Interviewer: The target is Aec77, from Gammaproteobacteria: MKVTRTDLHRCYSPISFTVIRTTTLTGIRCSTAHITETDNAWLYSLSHQTSDFGESEWIHFTGSGYLLRTDAWSYPVLRLKRLGLSKMFRRLVVTLIRRYGVSLIHLDASAECLPGLPTFNW

The starting nanobody is: EVQLVESGGGLVQPGRSLTLSCAASGFTISDYNMGWYRQAPGKQRELVAAIGSEGAGYADSVKGRFTISRDNAKNSIYLQMNSLRPEDTALYYCAALEARRQRRYWGQGTQVTVSS

Here is the predicted structure of the unmutated complex.
């Protein structure tokens, strides 16, 4: 599944993707193999909270992974640390932002792994 | 049938310790990310500790005080709770996350009350 439907965005969704341009979001899709099982437990918990406090605005459970908005945070690394996510996960997010210039990360169990990034068996 | 049965809850004084146990049946815990959640009255259920193949993780509010462990031979997980505070008062749930299917199973919970 992509959030954007252009080849440049590497995102795939069952819904039309060309409208992503109007939100100025750039996304990347990659495998949940890039996160630890324990970080998956935290993402799962955070994505299933029914929140009147806006916690769910940055993360959405997709059934086979998560959509993460990194542009909603002034201090994304500090925020992720406070939420209980590991240094490995925070490093992944920073790497994706810096290397690919993205503000939307789609982690999906069926997605390909990215080159040069750690993977975990789970 | 998947079952998770918590035990070890009770009433304790602040500063004391308590150990929770969770016995699993119907599945092998080493295939799951196992965790402890808690829910205080009027609050959302929150993950406080989880353990998977890469190790354990903790919420900031319990780090240094709580330790999750697992015993694969007994198909059980534990939560050692030290330096308990009134804010730790909650219903504590064992949970199993089937990571491949992204499905979560719950126990019925065990009450921990920290009061003078």
């Amino acid at each position: 599944m992509k959030v954007t439907r252009t080849d440049l965005h590497r995102c795939y969704s069952p819904i039309s993707f060309t409208v992503i341009r109007t939100t100025t979001l750039t996304g990347i899709r990659c495998s949940t193999a890039h996160i630890t099982e324990t970080d998956n437990a935290w993402l799962y918990s955070l994505s299933h909270q029914t929140s009147d406090f806006g916690e769910s605005e940055w993360i959405h459970f997709t059934g086979s992974g998560y959509l993460l908005r990194t542009d909603a945070w002034s201090y994304p690394v500090l925020r992720l640390k406070r939420l209980g996510l590991s240094k490995m996960f925070r490093r992944l997010v920073v790497t994706l932002i810096r290397r690919y210039g993205v503000s939307l990360i789609h982690l999906d169990a069926s997605a390909e792994c990215l080159p040069g990034l750690p993977t975990f068996n789970w | 049938e998947v079952q998770l049965v918590e035990s070890g809850g009770g009433l304790v004084q602040p500063g004391r310790s308590l150990t929770l146990s969770c016995a699993a049946s119907g599945f092998t815990i080493s295939d799951y990310n196992m965790g402890w959640y808690r829910q205080a009255p009027g609050k959302q259920r929150e993950l406080v500790a989880a353990i998977g193949s890469e190790g354990a993780g903790y919420a900031d509010s319990v780090k240094g005080r709580f330790t999750i462990s697992r015993d694969n031979a007994k198909n059980s997980i534990y939560l050692q709770m030290n330096s308990l505070r009134p804010e730790d008062t909650a219903l504590y749930y064992c949970a199993a996350l089937e990571a491949r299917r992204q499905r979560r199973y719950w126990g019925q919970g065990t009450q921990v009350t920290v009061s003078s």

Designer: Every structure here is computed, and every statement about binding rests on a prediction, not a measurement.

Interviewer: Numbering sequentially along each chain, what does L97F do in the binder's CDR3?

Designer: It is predicted to impair binding. Leu97 rests against Ala41 and Tyr44 on a target helix. Phenylalanine keeps the position hydrophobic, but this mutant cannot be placed reliably on the target, so its contacts offer no explanation.

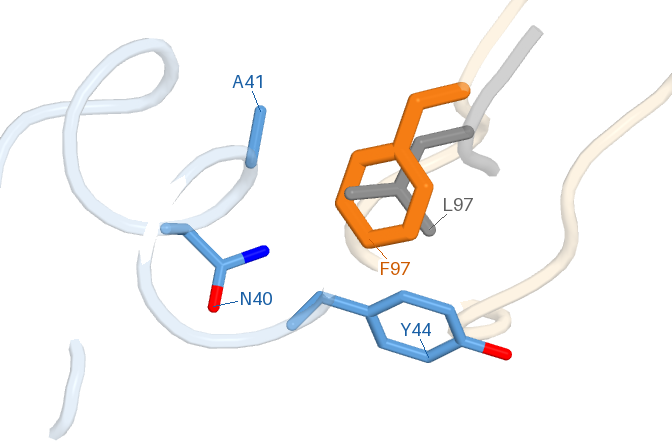
L97F beside target Asn40, Ala41 and Tyr44, with the old side chain gray, the new one orange and target residues blue. These views use one predicted model apiece and draw its polar contacts as dashes; only those that persist from model to model count as bonds in the text.

Interviewer: And L97H, at the same position?

Designer: Predicted binding is about unchanged. Histidine keeps the contact with target Tyr44 and exchanges packing against Ala41 for a hydrogen bond to Asn40. The two may roughly cancel, and the parent keeps leucine.

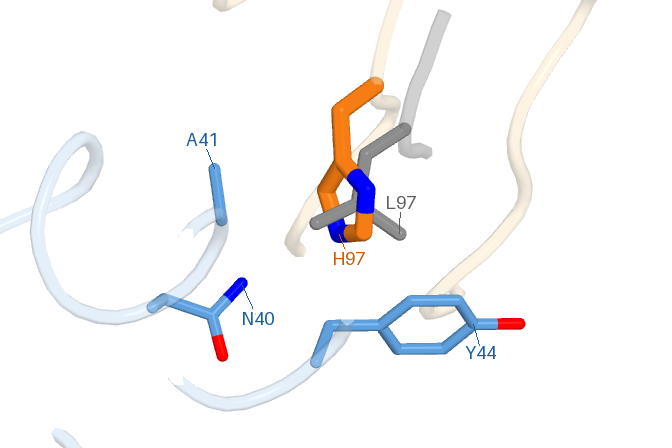
L97H with target Asn40, Ala41 and Tyr44.

Interviewer: What about Q102F, further along CDR3?

Designer: That is a predicted gain, and this mutant becomes the parent. Glutamine's hydrogen bonds to target Asn40 and Tyr66 go, while the backbone bond to Tyr44 stays. The ring still lies against Tyr44 and Phe61 and now also against Ser64 and Tyr66, suggesting that this aromatic patch prefers a ring to an amide. Elsewhere, binder Glu54 bonds to the backbone of target Glu37, and binder Arg100 engages target Trp122.

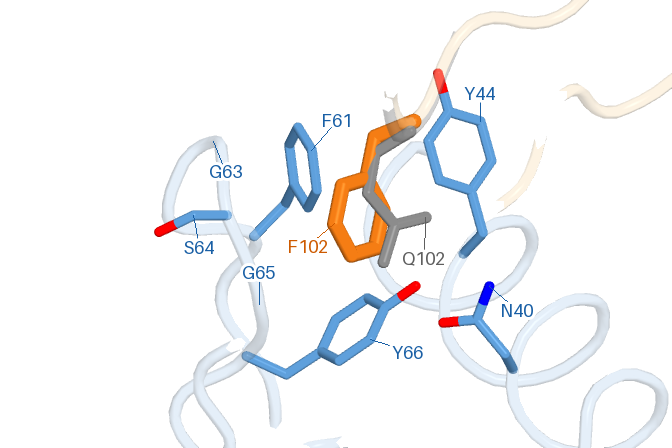
Q102F among target Asn40, Tyr44, Phe61, Ser64 and Tyr66.

Interviewer: How does R100P fare in that loop?

Designer: It brings a predicted loss. Arg100 leans on target Trp122 and hydrogen-bonds to its backbone, whereas proline, which cannot donate such a bond, only grazes target Ala109. Binder Leu97 also loses target Ala41, and the bond to the backbone of target Glu37 passes from binder Glu54 to Asn33.

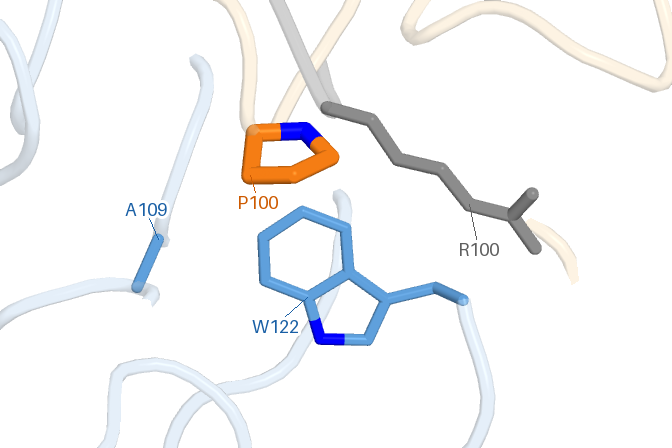
R100P with target Ala109 and Trp122.

Interviewer: What happens with F102I?

Designer: Predicted binding falls sharply, and no dependable bound structure emerges. Phe102 spans target Tyr44, Phe61, Ser64 and Tyr66. Isoleucine is hydrophobic too, but its branched shape probably cannot replace a broad, flat ring.

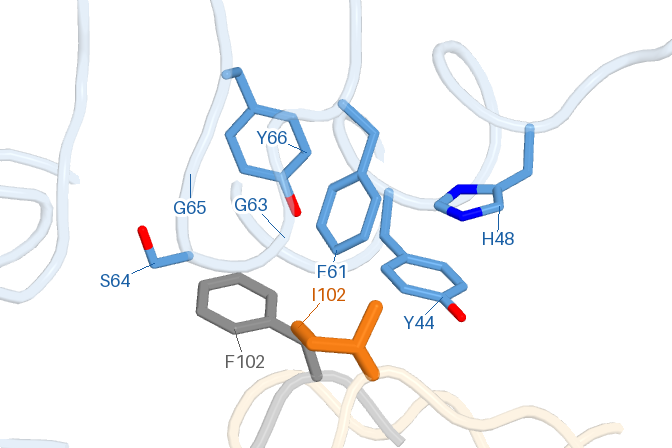
F102I near target Tyr44, Phe61, Ser64 and Tyr66.

Interviewer: And L97V?

Designer: This is a large predicted loss. Valine is shorter than leucine and may not reach target Ala41 and Tyr44, although the mutant's placement is too uncertain to confirm that.

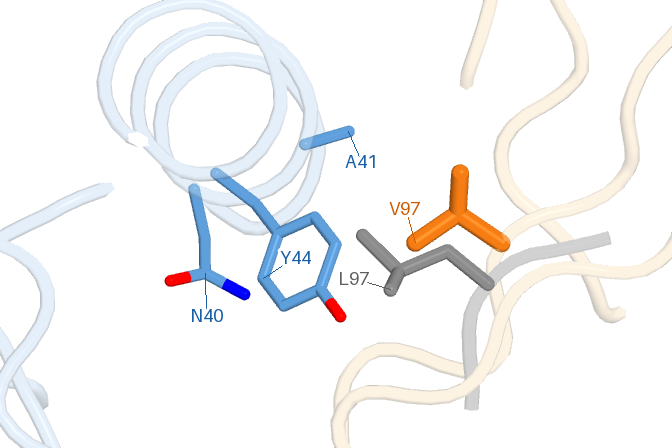
L97V beside target Asn40, Ala41 and Tyr44.

Interviewer: Over in CDR2, what does G55W do?

Designer: It is predicted to impair binding severely. Gly55 hydrogen-bonds through its backbone to target Thr38. The new contacts are unresolved, but tryptophan could crowd that close approach or disfavor a backbone shape that glycine allows.

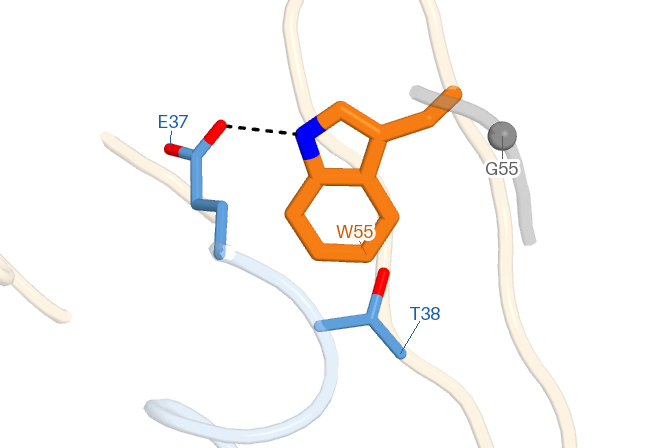
G55W with target Glu37 and Thr38.

Interviewer: Back in CDR3, how about L97D?

Designer: The predicted loss is large, with no trustworthy model of the complex. Putting a charge where leucine meets target Ala41 and Tyr44 would plausibly sacrifice packing and strip water from a group that needs it.

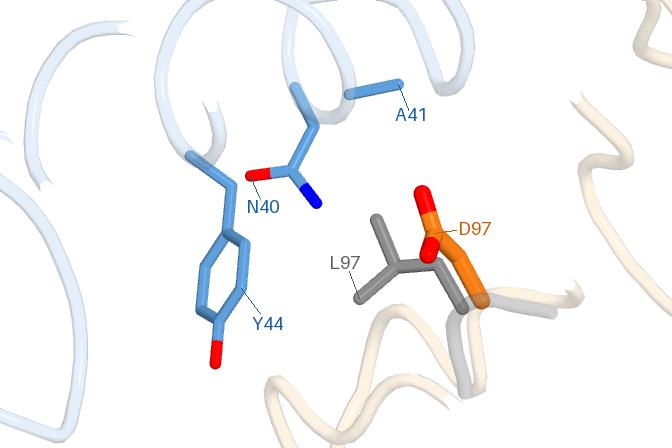
L97D next to target Asn40, Ala41 and Tyr44.

Interviewer: What is the result for F102R?

Designer: Binding is expected to be much weaker. Arginine brings a flexible, charged chain to the patch around target Tyr44, Phe61 and Tyr66. Its arrangement there is uncertain, but the result fits a preference for the aromatic ring.

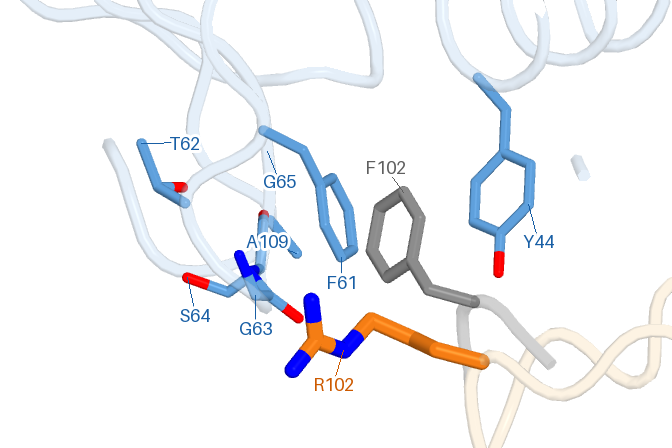
F102R overlaid on the parent's pose, with target Tyr44, Phe61 and Ser64.

Interviewer: And G57Y, in CDR2?

Designer: That edit gives a large predicted loss. Gly57 only brushes target Thr38 and Trp42, but light contact need not mean spare room. Tyrosine may not fit, though the mutant has no reliable placement to show it.

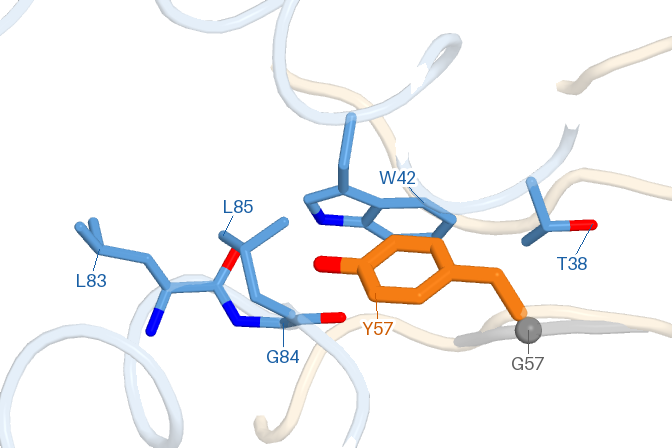
G57Y overlaid on the parent's pose, with target Thr38, Trp42 and Gly84.

Interviewer: What does A99F do in CDR3?

Designer: It impairs predicted binding. Phenylalanine touches target Trp122 as alanine does, but binder Arg100 stops packing against that tryptophan, and binder Asn33 against target Glu37. The larger side chain seems to fit at the expense of other contacts.

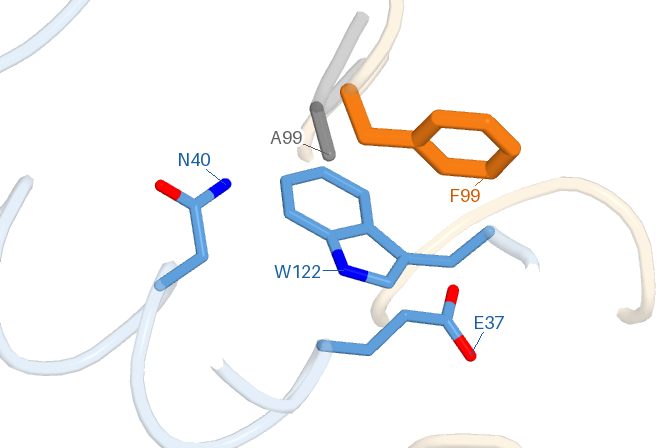
A99F with target Glu37, Asn40 and Trp122.

Interviewer: Next door, how does R100L fare?

Designer: A steep predicted loss follows, and the binding mode is unclear. Leucine's side chain cannot make arginine's hydrogen bond to the backbone of target Trp122. Together with proline, it suggests that length and a polar tip matter here.

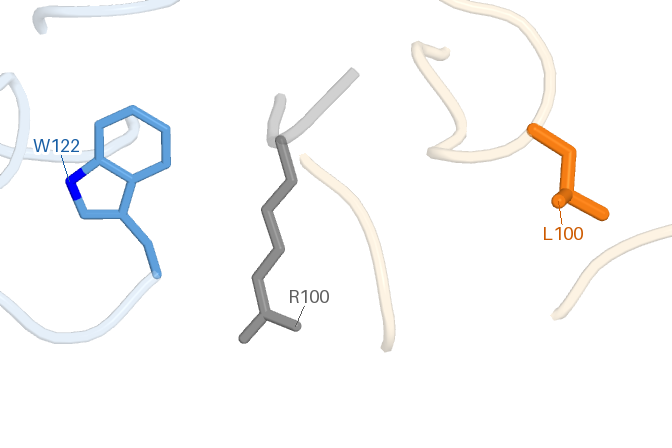
R100L overlaid on the parent's pose, with target Trp122.

Interviewer: What about Y32R, in CDR1?

Designer: It is predicted to impair binding greatly. Tyr32 makes only glancing contact with target Glu37, and the mutant yields no credible complex, so the contacts do not explain this result.

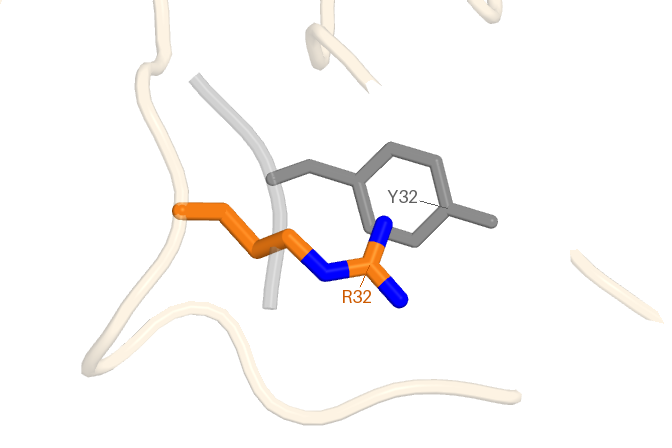
Y32R, with no target residue close enough to be drawn.

Interviewer: And G57I?

Designer: Here the predicted loss is large, and the placement again doubtful. Both isoleucine and tyrosine fare badly where glycine skims target Thr38 and Trp42, which points to tight space or a need for glycine's flexibility.

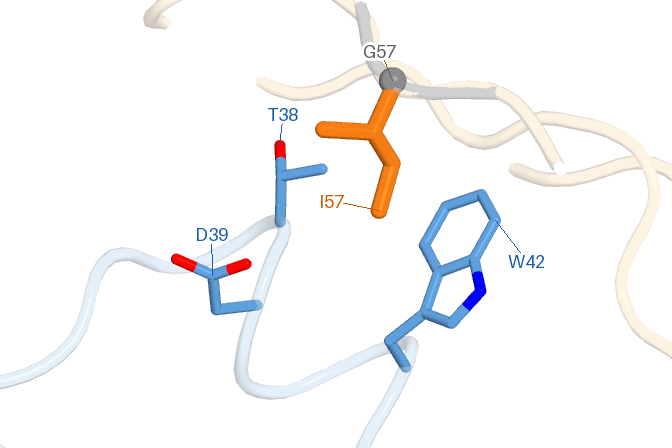
G57I overlaid on the parent's pose, with target Thr38, Asp39 and Trp42.

Interviewer: What does L97F do in the parent that carries Phe102?

Designer: Now it is predicted to improve binding, and this mutant becomes the parent. Phe97 keeps leucine's contacts with target Ala41 and Tyr44 and adds Asn40. New hydrogen bonds join binder Asn33 to target Thr38 and the backbone of binder Ala99 to target Asn40. In exchange, binder Leu47 leaves target Ala41, and binder Ser53 and Glu54 each lose a bond to target Glu37.

The same edit is a predicted loss alongside Gln102, so its effect depends on position 102. Both residues touch target Tyr44, and Phe102 may seat the loop so that a second ring becomes useful.

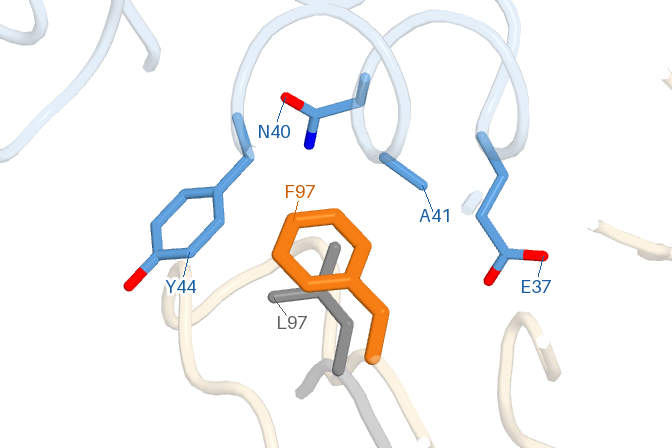
L97F with target Glu37, Asn40, Ala41 and Tyr44.

Interviewer: How about E54D, in CDR2?

Designer: It gives a predicted gain and is carried forward. Glu54 rests on target Thr36, while the shorter aspartate contacts and hydrogen-bonds to both Thr36 and Thr38, including the backbone of Thr38. Binder Asn33 and Ser53 also gain bonds to target Glu37, and binder Gly55 to target Thr38. Either acid sits near the like charge of Glu37, so the benefit probably comes from hydrogen-bond geometry.

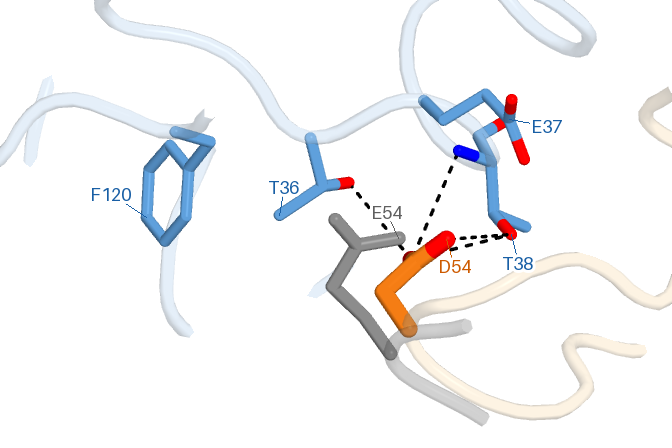
E54D beside target Thr36, Glu37 and Thr38.

Interviewer: Which design comes out best overall?

Designer: The one combining Q102F, L97F and E54D, with a confidently modelled interface and far better predicted binding than the start: EVQLVESGGGLVQPGRSLTLSCAASGFTISDYNMGWYRQAPGKQRELVAAIGSDGAGYADSVKGRFTISRDNAKNSIYLQMNSLRPEDTALYYCAAFEARRFRRYWGQGTQVTVSS

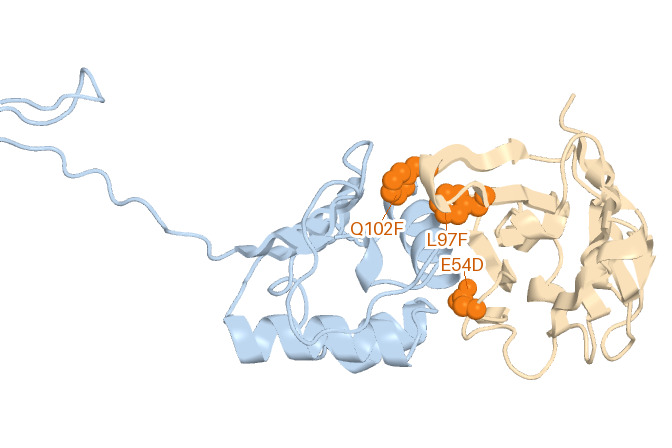
The final complex, with the target pale blue, the binder pale orange and the side chains changed by E54D, L97F and Q102F as orange spheres.

Interviewer: So what does this target want from a binder?

Designer: The predictions favor aromatic packing around target Tyr44. Binder Phe102 covers it along with Phe61 and Ser64 through Tyr66, and with that ring present, binder Phe97 suits the helix at Asn40, Ala41 and Tyr44. At target Thr36 through Thr38 they favor short polar partners, with binder Asp54 joined by Asn33 and the backbones of Ser53 and Gly55. Beside target Trp122, they favor a small Ala99 and a long Arg100.

Other contacts go untested by edits: binder Arg104 meets target Tyr44, binder Tyr37, Leu47 and Ala59 line the helix at Trp42 and Ser45, and binder Gln44 reaches target Gln49 and Thr50.

Within the binder, the predictions argue against bulk at Gly55, Gly57 or Ala99, valine or aspartate at 97, isoleucine or arginine at 102, proline or leucine at 100, and arginine at 32.